Researcher: The target is a predicted DNA-binding protein from Pseudomonadota with an XRE-type helix-turn-helix domain: MIEIEQGSTNVYADIGFPDADEMFIKAQLVTKIGDIIKQRRLTQTQASVIMGIAQSRLSDLLRGRFRDISEGEILEYLAHLER

The starting binder is a nanobody, numbered sequentially along its chain: EVQLVESGGGLVQAGGSLRLSCAASGRTSGVSDMGWFRQAPGKERTFVARIHVILGGTYYADSVKGRFTISRDNAKNTVYLQMNSLKPEDTAIYYCAARKSLRDGSKTIYWGQGTQVTVSS

The predicted pose of the binder on its target:
Amino acid sequence: MIEIEQGSTNVYADIGFPDADEMFIKAQLVTKIGDIIKQRRLTQTQASVIMGIAQSRLSDLLRGRFRDISEGEILEYLAHLER
Amino acid sequence: EVQLVESGGGLVQAGGSLRLSCAASGRTSGVSDMGWFRQAPGKERTFVARIHVILGGTYYADSVKGRFTISRDNAKNTVYLQMNSLKPEDTAIYYCAARKSLRDGSKTIYWGQGTQVTVSS
Repeated sequence: MIEIEQGSTNVYADIGFPDADEMFIKAQLVTKIGDIIKQRRLTQTQASVIMGIAQSRLSDLLRGRFRDISEGEILEYLAHLER
Repeated sequence: EVQLVESGGGLVQAGGSLRLSCAASGRTSGVSDMGWFRQAPGKERTFVARIHVILGGTYYADSVKGRFTISRDNAKNTVYLQMNSLKPEDTAIYYCAARKSLRDGSKTIYWGQGTQVTVSS
């Protein structure tokens, strides 16, 4: 574990990947989900079964309603679709 | 849970090139980013480069832009750091890192053991 430098606002004391805009990353991941669904010619119902979620939740996701869905969840959904 | 193994470090003359590899294994589902950090003697570990493992987007520290390139082999769960135009200031232990983004929104960082890069003038 790397510790923050005492009494400093030095960015180098903060260990971790520099933050990207998380909503931007999620939007790109959701776009990829949509692309895979189209490429595989799946209905939303078929895709939701593969992803292990309700069709209504998939519909919300594809409509841009993912503020309360973590990147980790979206990554799991992608993993299911790519397998 | 996630294991990271670096390789490719060594001694190289200034102006030379070196390629680091990092193989990820174990429970790698949920890994969102992989990247490289480095630590010179007596200094704090600092960010070098990262790649998003799904989207492919890359990001570099200013000090290495144009000289270092991060890339990923999707089939092998392996990332590479191509280091060109090396300077003595690049001398450090280079650590591979992976960030796992969990379903509950939390994030965990896994670290490799490090590989020494020494650039002589």

What does the site look like?

Modeller: The target's helices supply hydrophobic Ile25, Leu29 and Leu75 and acidic Glu71, Glu73 and Glu76. Its loops add Phe17, Pro18, Asp19 and Ser70. All structures and binding effects here are computed, not measured, and may be mistaken. Each variant is compared with the reference, the best design so far.

Researcher: If G35R and L102M were the only changes, would binding remain the same?

Modeller: No, it is predicted to decrease. In CDR3, Met102 loses leucine's backbone hydrogen bond to target Ser70. In CDR1, Arg35 only brushes the target, as glycine does, but its bulk may displace the binder: framework Phe37 and Phe47 lose contact with the target's Gly16 to Pro18 stretch.

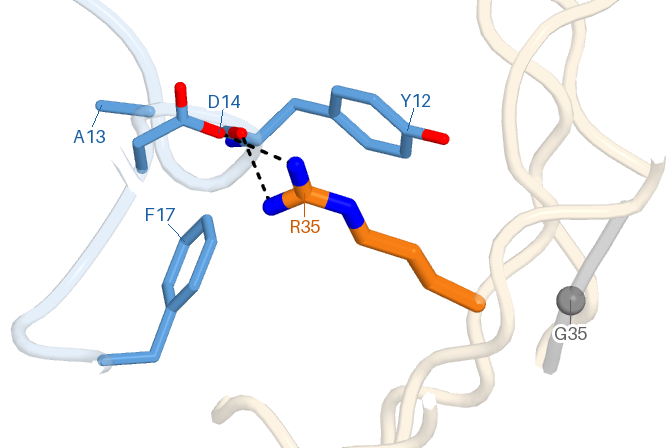
G35R near target Tyr12, Ala13, Asp14 and Phe17, with the old side chain gray, the new one orange and target residues blue. Dashes in these pictures mark polar contacts in a single prediction; the description keeps to bonds found in a majority of the models.

Researcher: Could G30L with G57I cost the binder some grip?

Modeller: No, the predicted grip tightens, and this becomes the reference. Leu30 in CDR1 rests against target Leu75 and Glu76, where glycine hardly reaches. Ile57 in CDR2 gains a light touch on target Phe24 and Ile25, and binder Arg50 hydrogen-bonds to the target's Pro18 backbone. Added hydrophobic surface plausibly helps, though neither substitution is isolated.

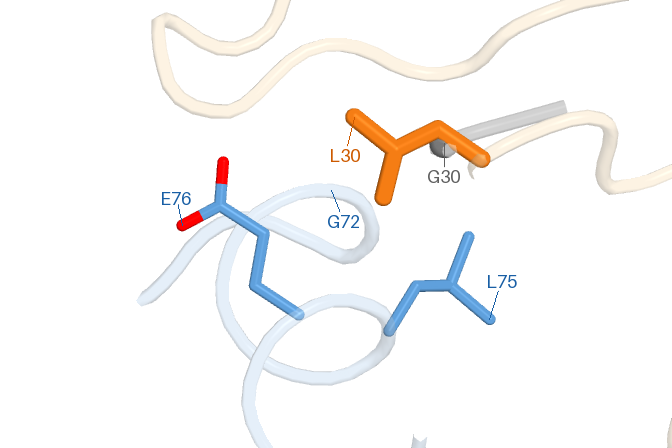
G30L beside target Gly72, Leu75 and Glu76.

Researcher: Relative to that reference, is the L55Q and L102F variant tighter or looser?

Modeller: Far looser, by prediction, with no reliable bound arrangement. Leu55 in CDR2 normally nestles against target Ile25, Gln28 and Leu29, whereas Leu102 only skims the target. Placing polar glutamine on that largely hydrophobic patch is the likelier problem.

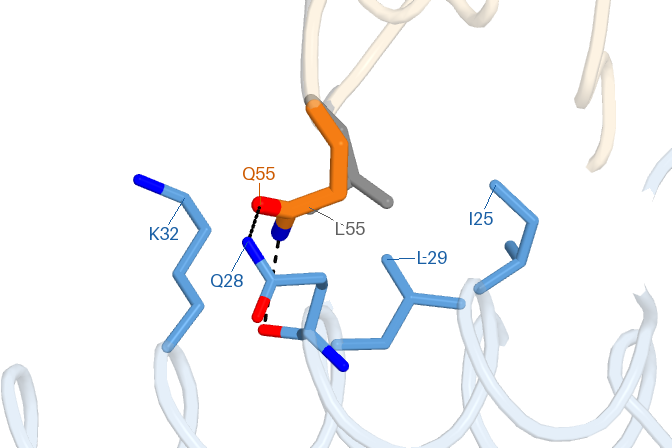
L55Q with target Ile25, Gln28, Leu29 and Lys32.

Researcher: Tell me whether L102F with R103P gains or loses affinity.

Modeller: Neither; predicted affinity is about unchanged, so the reference stays. Phe102 remains peripheral, which strengthens the suspicion against L55Q. Proline gives up CDR3 Arg103's salt bridges to target Glu73 and Glu76, but keeps the backbone hydrogen bond to Ser70. Those bridges appear dispensable in this combination.

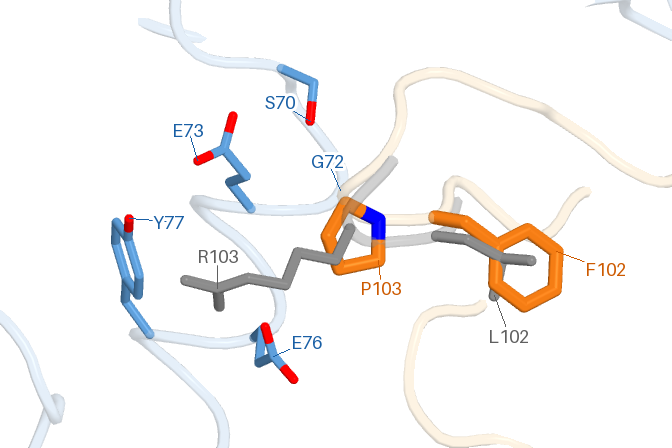
R103P and L102F near target Ser70, Gly72, Glu73 and Glu76.

Researcher: Is I57L with I109M harmful or helpful?

Modeller: Neither, the predictions suggest. Leu57 grazes target Phe24 and Ile25 just as isoleucine does. In CDR3, position 109 trades target Tyr12 for Phe17 while keeping Gly16. Both substitutions preserve hydrophobic character, which may explain the tolerance.

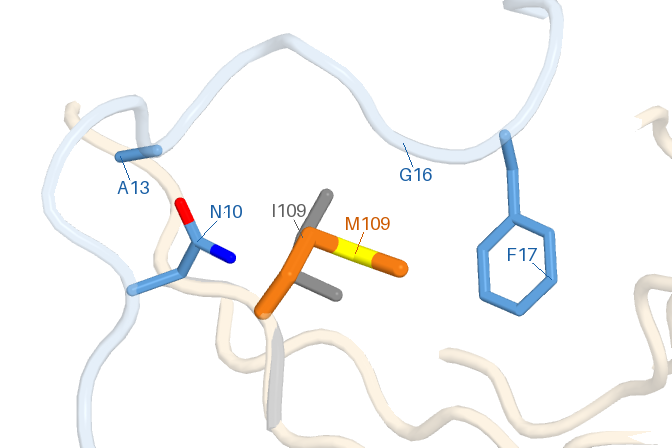
I109M near target Ala13, Gly16 and Phe17, with the old binder laid onto the new pose.

Researcher: With D33H and K107G, would binding remain the same?

Modeller: No, the computed binding decreases. His33 removes a CDR1 negative charge near target Glu71 and meets Phe17, which sounds favorable. But the binder resettles, and its Phe37 and Ala97 lose target Gly16 and Phe17, respectively. Position 107 makes only faint contacts either way, though glycine could make CDR3 floppier.

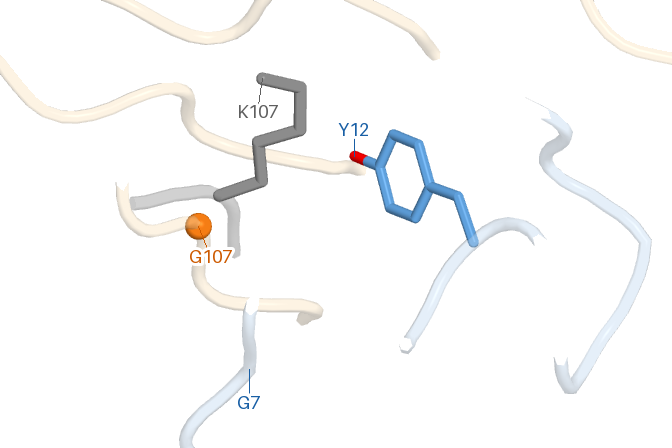
K107G near target Gly7 and Tyr12.

Researcher: Could L30E with R103F weaken the grip?

Modeller: No, the modelled grip stays about as before. Glu30 gives up leucine's contacts with target Leu75 and Glu76. Phe103 cannot form salt bridges, but still lies against target Glu73 and Glu76 and keeps the backbone bond to Ser70. A new salt bridge from binder Arg99 to target Asp19 may compensate.

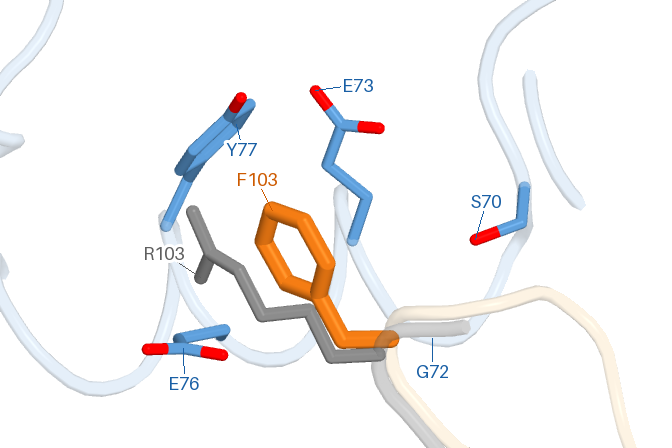
R103F near target Ser70, Glu73 and Glu76, with the old binder laid onto the new pose.

Researcher: Is the L30E and I54V variant tighter or looser?

Modeller: Neither; predicted affinity roughly matches the reference. Glu30 sits near target Glu76, a potential repulsion, while the smaller Val54 in CDR2 retains target Leu29 and Lys32 and adds Leu75. With glutamate tolerated twice, Leu30 looks inessential, though the reference keeps it.

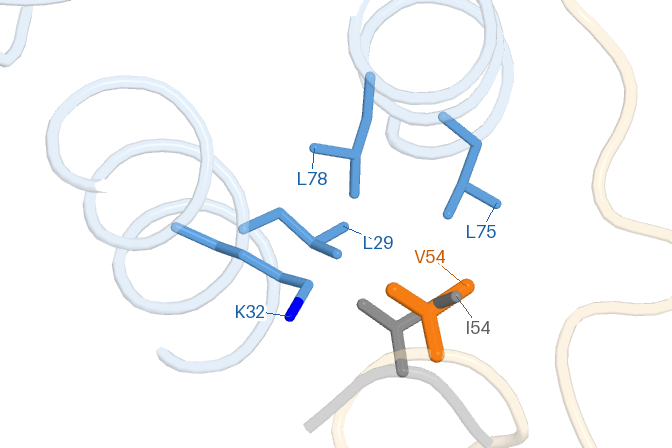
I54V among target Leu29, Lys32, Leu75 and Leu78.

Researcher: Does R103K with G105K gain or lose affinity?

Modeller: It loses predicted affinity. Lys103 keeps the salt bridge to target Glu76 but not Glu73, and Lys105 presses more closely on target Ser70 than glycine does. Since earlier variants tolerate losing both bridges, that loss is a poor explanation. Replacing glycine might strain CDR3, but the contacts don't settle it.

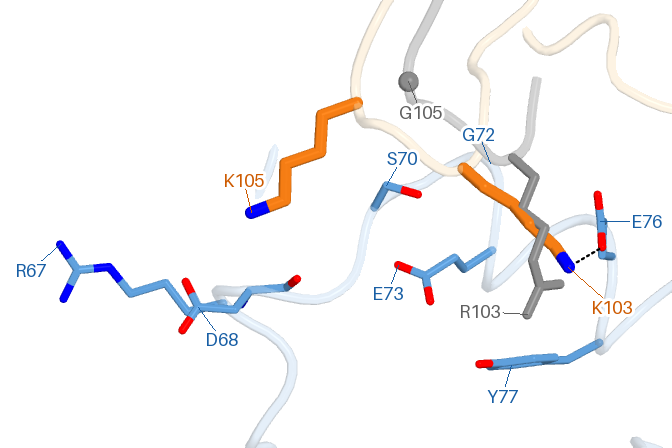
R103K and G105K near target Asp68, Ser70, Glu73 and Glu76.

Researcher: Is L55G with R103Y harmful or helpful?

Modeller: Very harmful, apparently: the prediction yields no trustworthy complex. Glycine removes the side chain that covers target Ile25, Gln28 and Leu29. Position 103 has already accepted phenylalanine, which resembles tyrosine, so I suspect mainly the loss of Leu55.

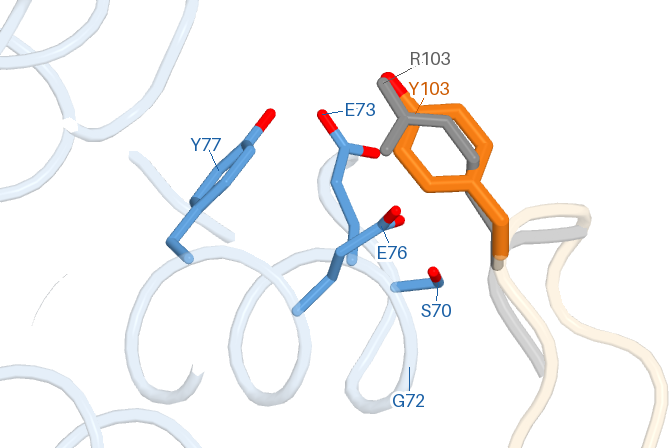
R103Y with target Ser70, Glu73 and Glu76.

Researcher: If D33T and S101R were the only differences, would binding hold steady?

Modeller: No, it is expected to fall sharply. Thr33 reaches target Phe17, and Arg101 in CDR3 adds salt bridges to target Asp19 and Glu71 where serine simply touches Glu71. Yet binder Phe47 loses target Pro18, and Arg50 loses its hydrogen bond there. Arginine may be too bulky here, despite its complementary charge.

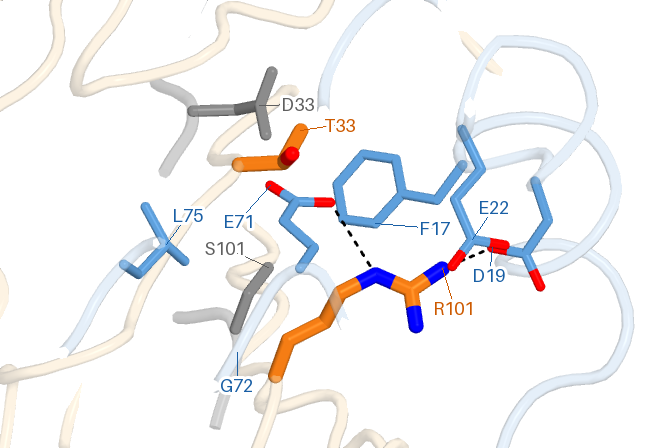
S101R and D33T near target Phe17, Asp19 and Glu71.

Researcher: Could A97D with G105T cost some grip?

Modeller: Yes, the predicted grip loosens greatly. Asp97 in CDR3 meets target Phe17 as alanine does, but burying a charge against an aromatic ring is probably costly. Binder Arg99 also loses that ring. Thr105, like glycine, only brushes target Ser70, although it could restrict the loop.

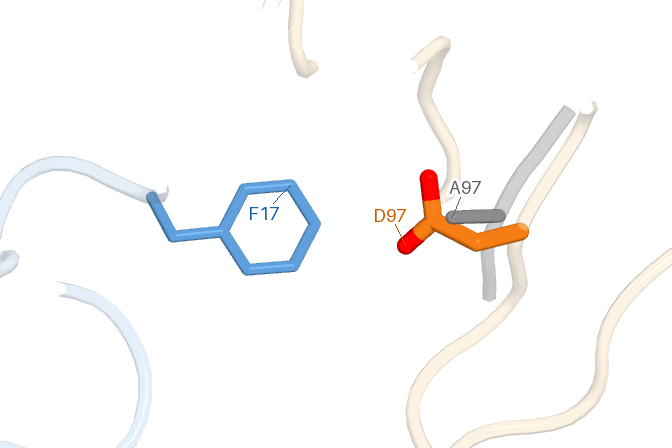
A97D against target Phe17.

Researcher: Does L55I with A98L make a tighter or looser binder?

Modeller: Neither; computed affinity is about level. Ile55 preserves leucine's contacts with target Ile25, Gln28 and Leu29, supporting a need for hydrophobic bulk there. Leu98 in CDR3 makes no lasting contact, and alanine has only a marginal one with target Phe17 to lose.

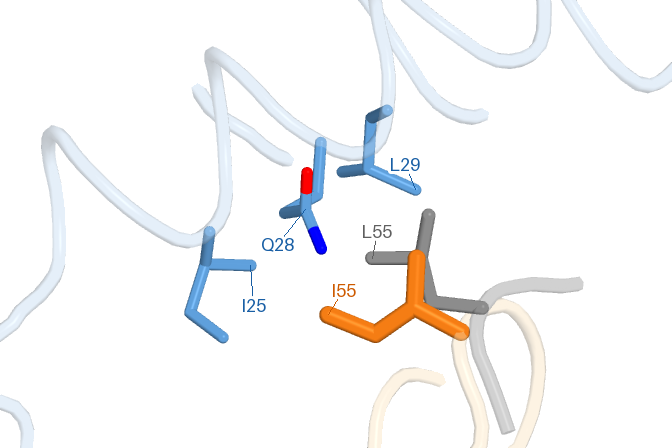
L55I against target Ile25, Gln28 and Leu29.

Researcher: Tell me whether R103K with D104G gains or loses affinity.

Modeller: It loses affinity in the prediction. Lys103 again bridges to target Glu76 but not Glu73, while position 104 only skims Ser70 with either residue. Both lysine variants fare worse, but each also adds or removes a CDR3 glycine, so loop behavior could be responsible.

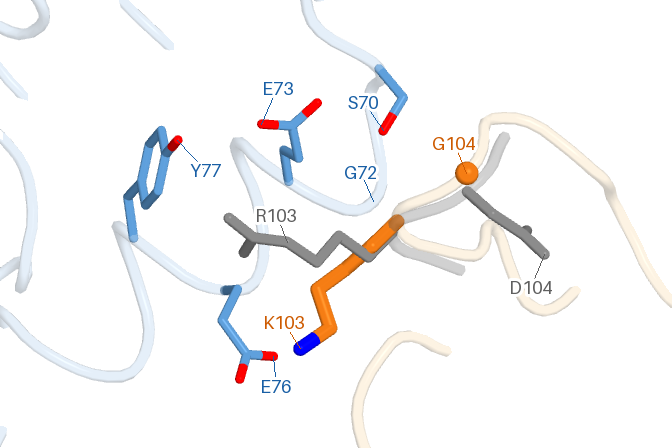
R103K and D104G near target Ser70, Glu73 and Glu76.

Researcher: Is D33Y with H52Y harmful or helpful?

Modeller: Helpful, the predictions indicate, and it becomes the reference. Tyr33 removes the negative charge near target Glu71 and lies against Phe17. In CDR2, Tyr52 keeps histidine's hydrogen bond to Glu71 while also covering target Ile25 and Leu29, a good use of a ring with a polar tip. Binder Arg50 switches its hydrogen bond to the target's Gly16 backbone. The tyrosines arrive together, so neither gets sole credit.

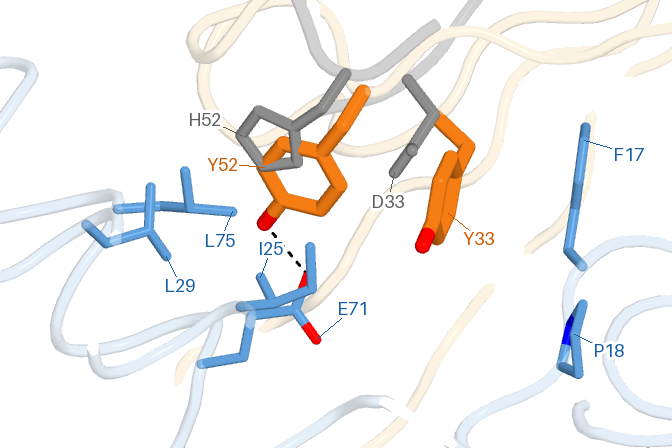
H52Y and D33Y among target Phe17, Ile25, Leu29 and Glu71.

Researcher: With L55N and Y59N on this reference, would binding remain the same?

Modeller: No, predicted binding drops steeply. Asn55 abandons target Ile25 and Leu29 and merely grazes Gln28. Asn59 in CDR2 loses only tyrosine's faint touch on target Asp21. The pattern again suggests that position 55 needs a hydrophobic side chain.

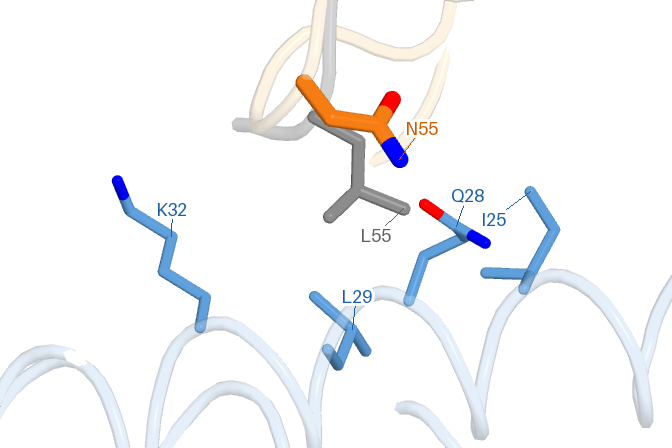
L55N near target Ile25, Gln28, Leu29 and Lys32.

Researcher: Could Y52W with I54L loosen the grip?

Modeller: Yes, greatly, as modelled. Trp52 keeps tyrosine's neighbors and adds target Leu75, but loses the hydrogen bond to Glu71. Leu54 loses isoleucine's hold on target Lys32 and Leu78. Binder Arg50 and Lys107 also lose their bonds to target Gly16 and Asp19, respectively. Shape seems to matter beyond hydrophobicity.

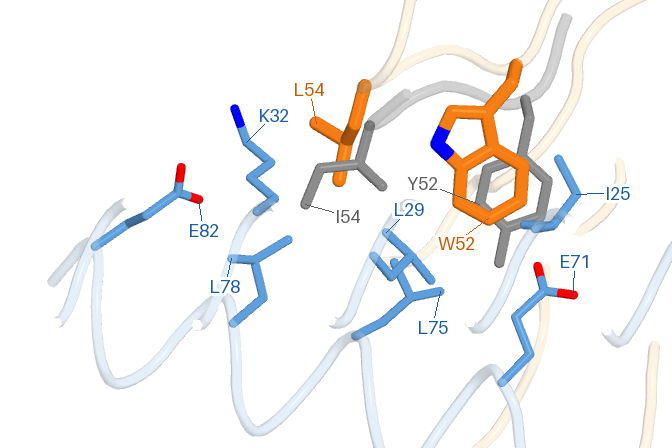
Y52W and I54L among target Ile25, Leu29, Lys32, Glu71, Leu75 and Leu78.

Researcher: Is the Y33L and S101R variant tighter or looser than the reference?

Modeller: Much looser, by prediction. Leu33 still meets target Phe17. Arg101 gains a salt bridge to target Asp19 but loses serine's hydrogen bond to Glu71, and binder Tyr52 comes away from both Glu71 and Leu29. Crowding would fit both S101R variants, though each also changes position 33.

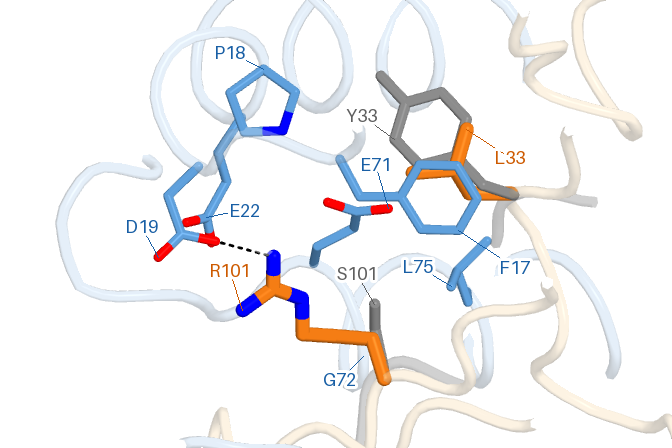
S101R and Y33L near target Phe17, Asp19 and Glu71.

Researcher: Does R50P with R103H gain or lose affinity?

Modeller: It loses computed affinity. Pro50 in CDR2 still touches target Phe17 and Pro18, but cannot supply arginine's hydrogen bond to the Gly16 backbone. His103 exchanges its salt bridges for a hydrogen bond to target Glu76. Given the earlier tolerance at 103, proline is my stronger suspect.

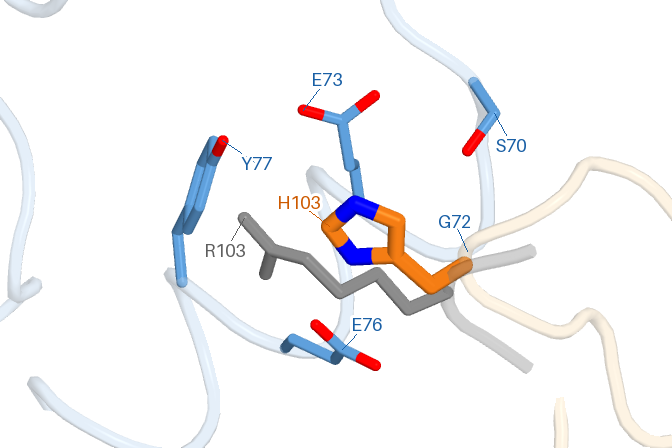
R103H near target Ser70, Glu73 and Glu76.

Researcher: Which design is best overall?

Modeller: The one carrying G30L, D33Y, H52Y and G57I, predicted to bind far better than the start, with moderate confidence in its interface: EVQLVESGGGLVQAGGSLRLSCAASGRTSLVSYMGWFRQAPGKERTFVARIYVILGITYYADSVKGRFTISRDNAKNTVYLQMNSLKPEDTAIYYCAARKSLRDGSKTIYWGQGTQVTVSS

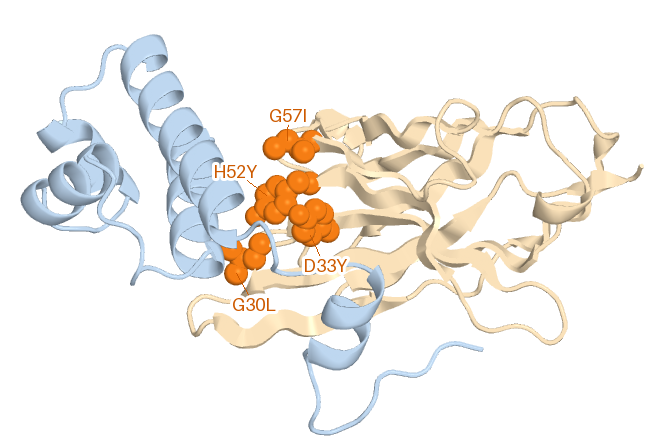
The final complex, with the target pale blue, the binder pale orange and side chains that differ from the start as orange spheres.

Researcher: What does this target want from a binder?

Modeller: The predictions favor covering two hydrophobic areas. Target Ile25 and Leu29 suit leucine or isoleucine at binder position 55, alongside Tyr52, which also hydrogen-bonds to target Glu71. Binder Ile54 extends that coverage to target Lys32 and Leu78. Target Phe17 is surrounded by the binder's Tyr33, Phe37, Arg50, Ala97, Arg99 and Ile109, with Arg50 also bonding to the neighboring backbone.

On the acidic side, they favor a small Ser101 beside target Glu71, with binder Arg99 and Lys107 pairing with target Asp19. Binder Arg103 reaches target Glu73 and Glu76, although its charge appears optional, and positions 30 and 102 look permissive.

Judging from paired substitutions, avoid glycine or polar residues at binder position 55, aspartate at 97, arginine at 35 or 101, proline at 50, lysine at 103, and Trp52 combined with Leu54. Extra salt bridges do not appear to make up for a disturbed fit.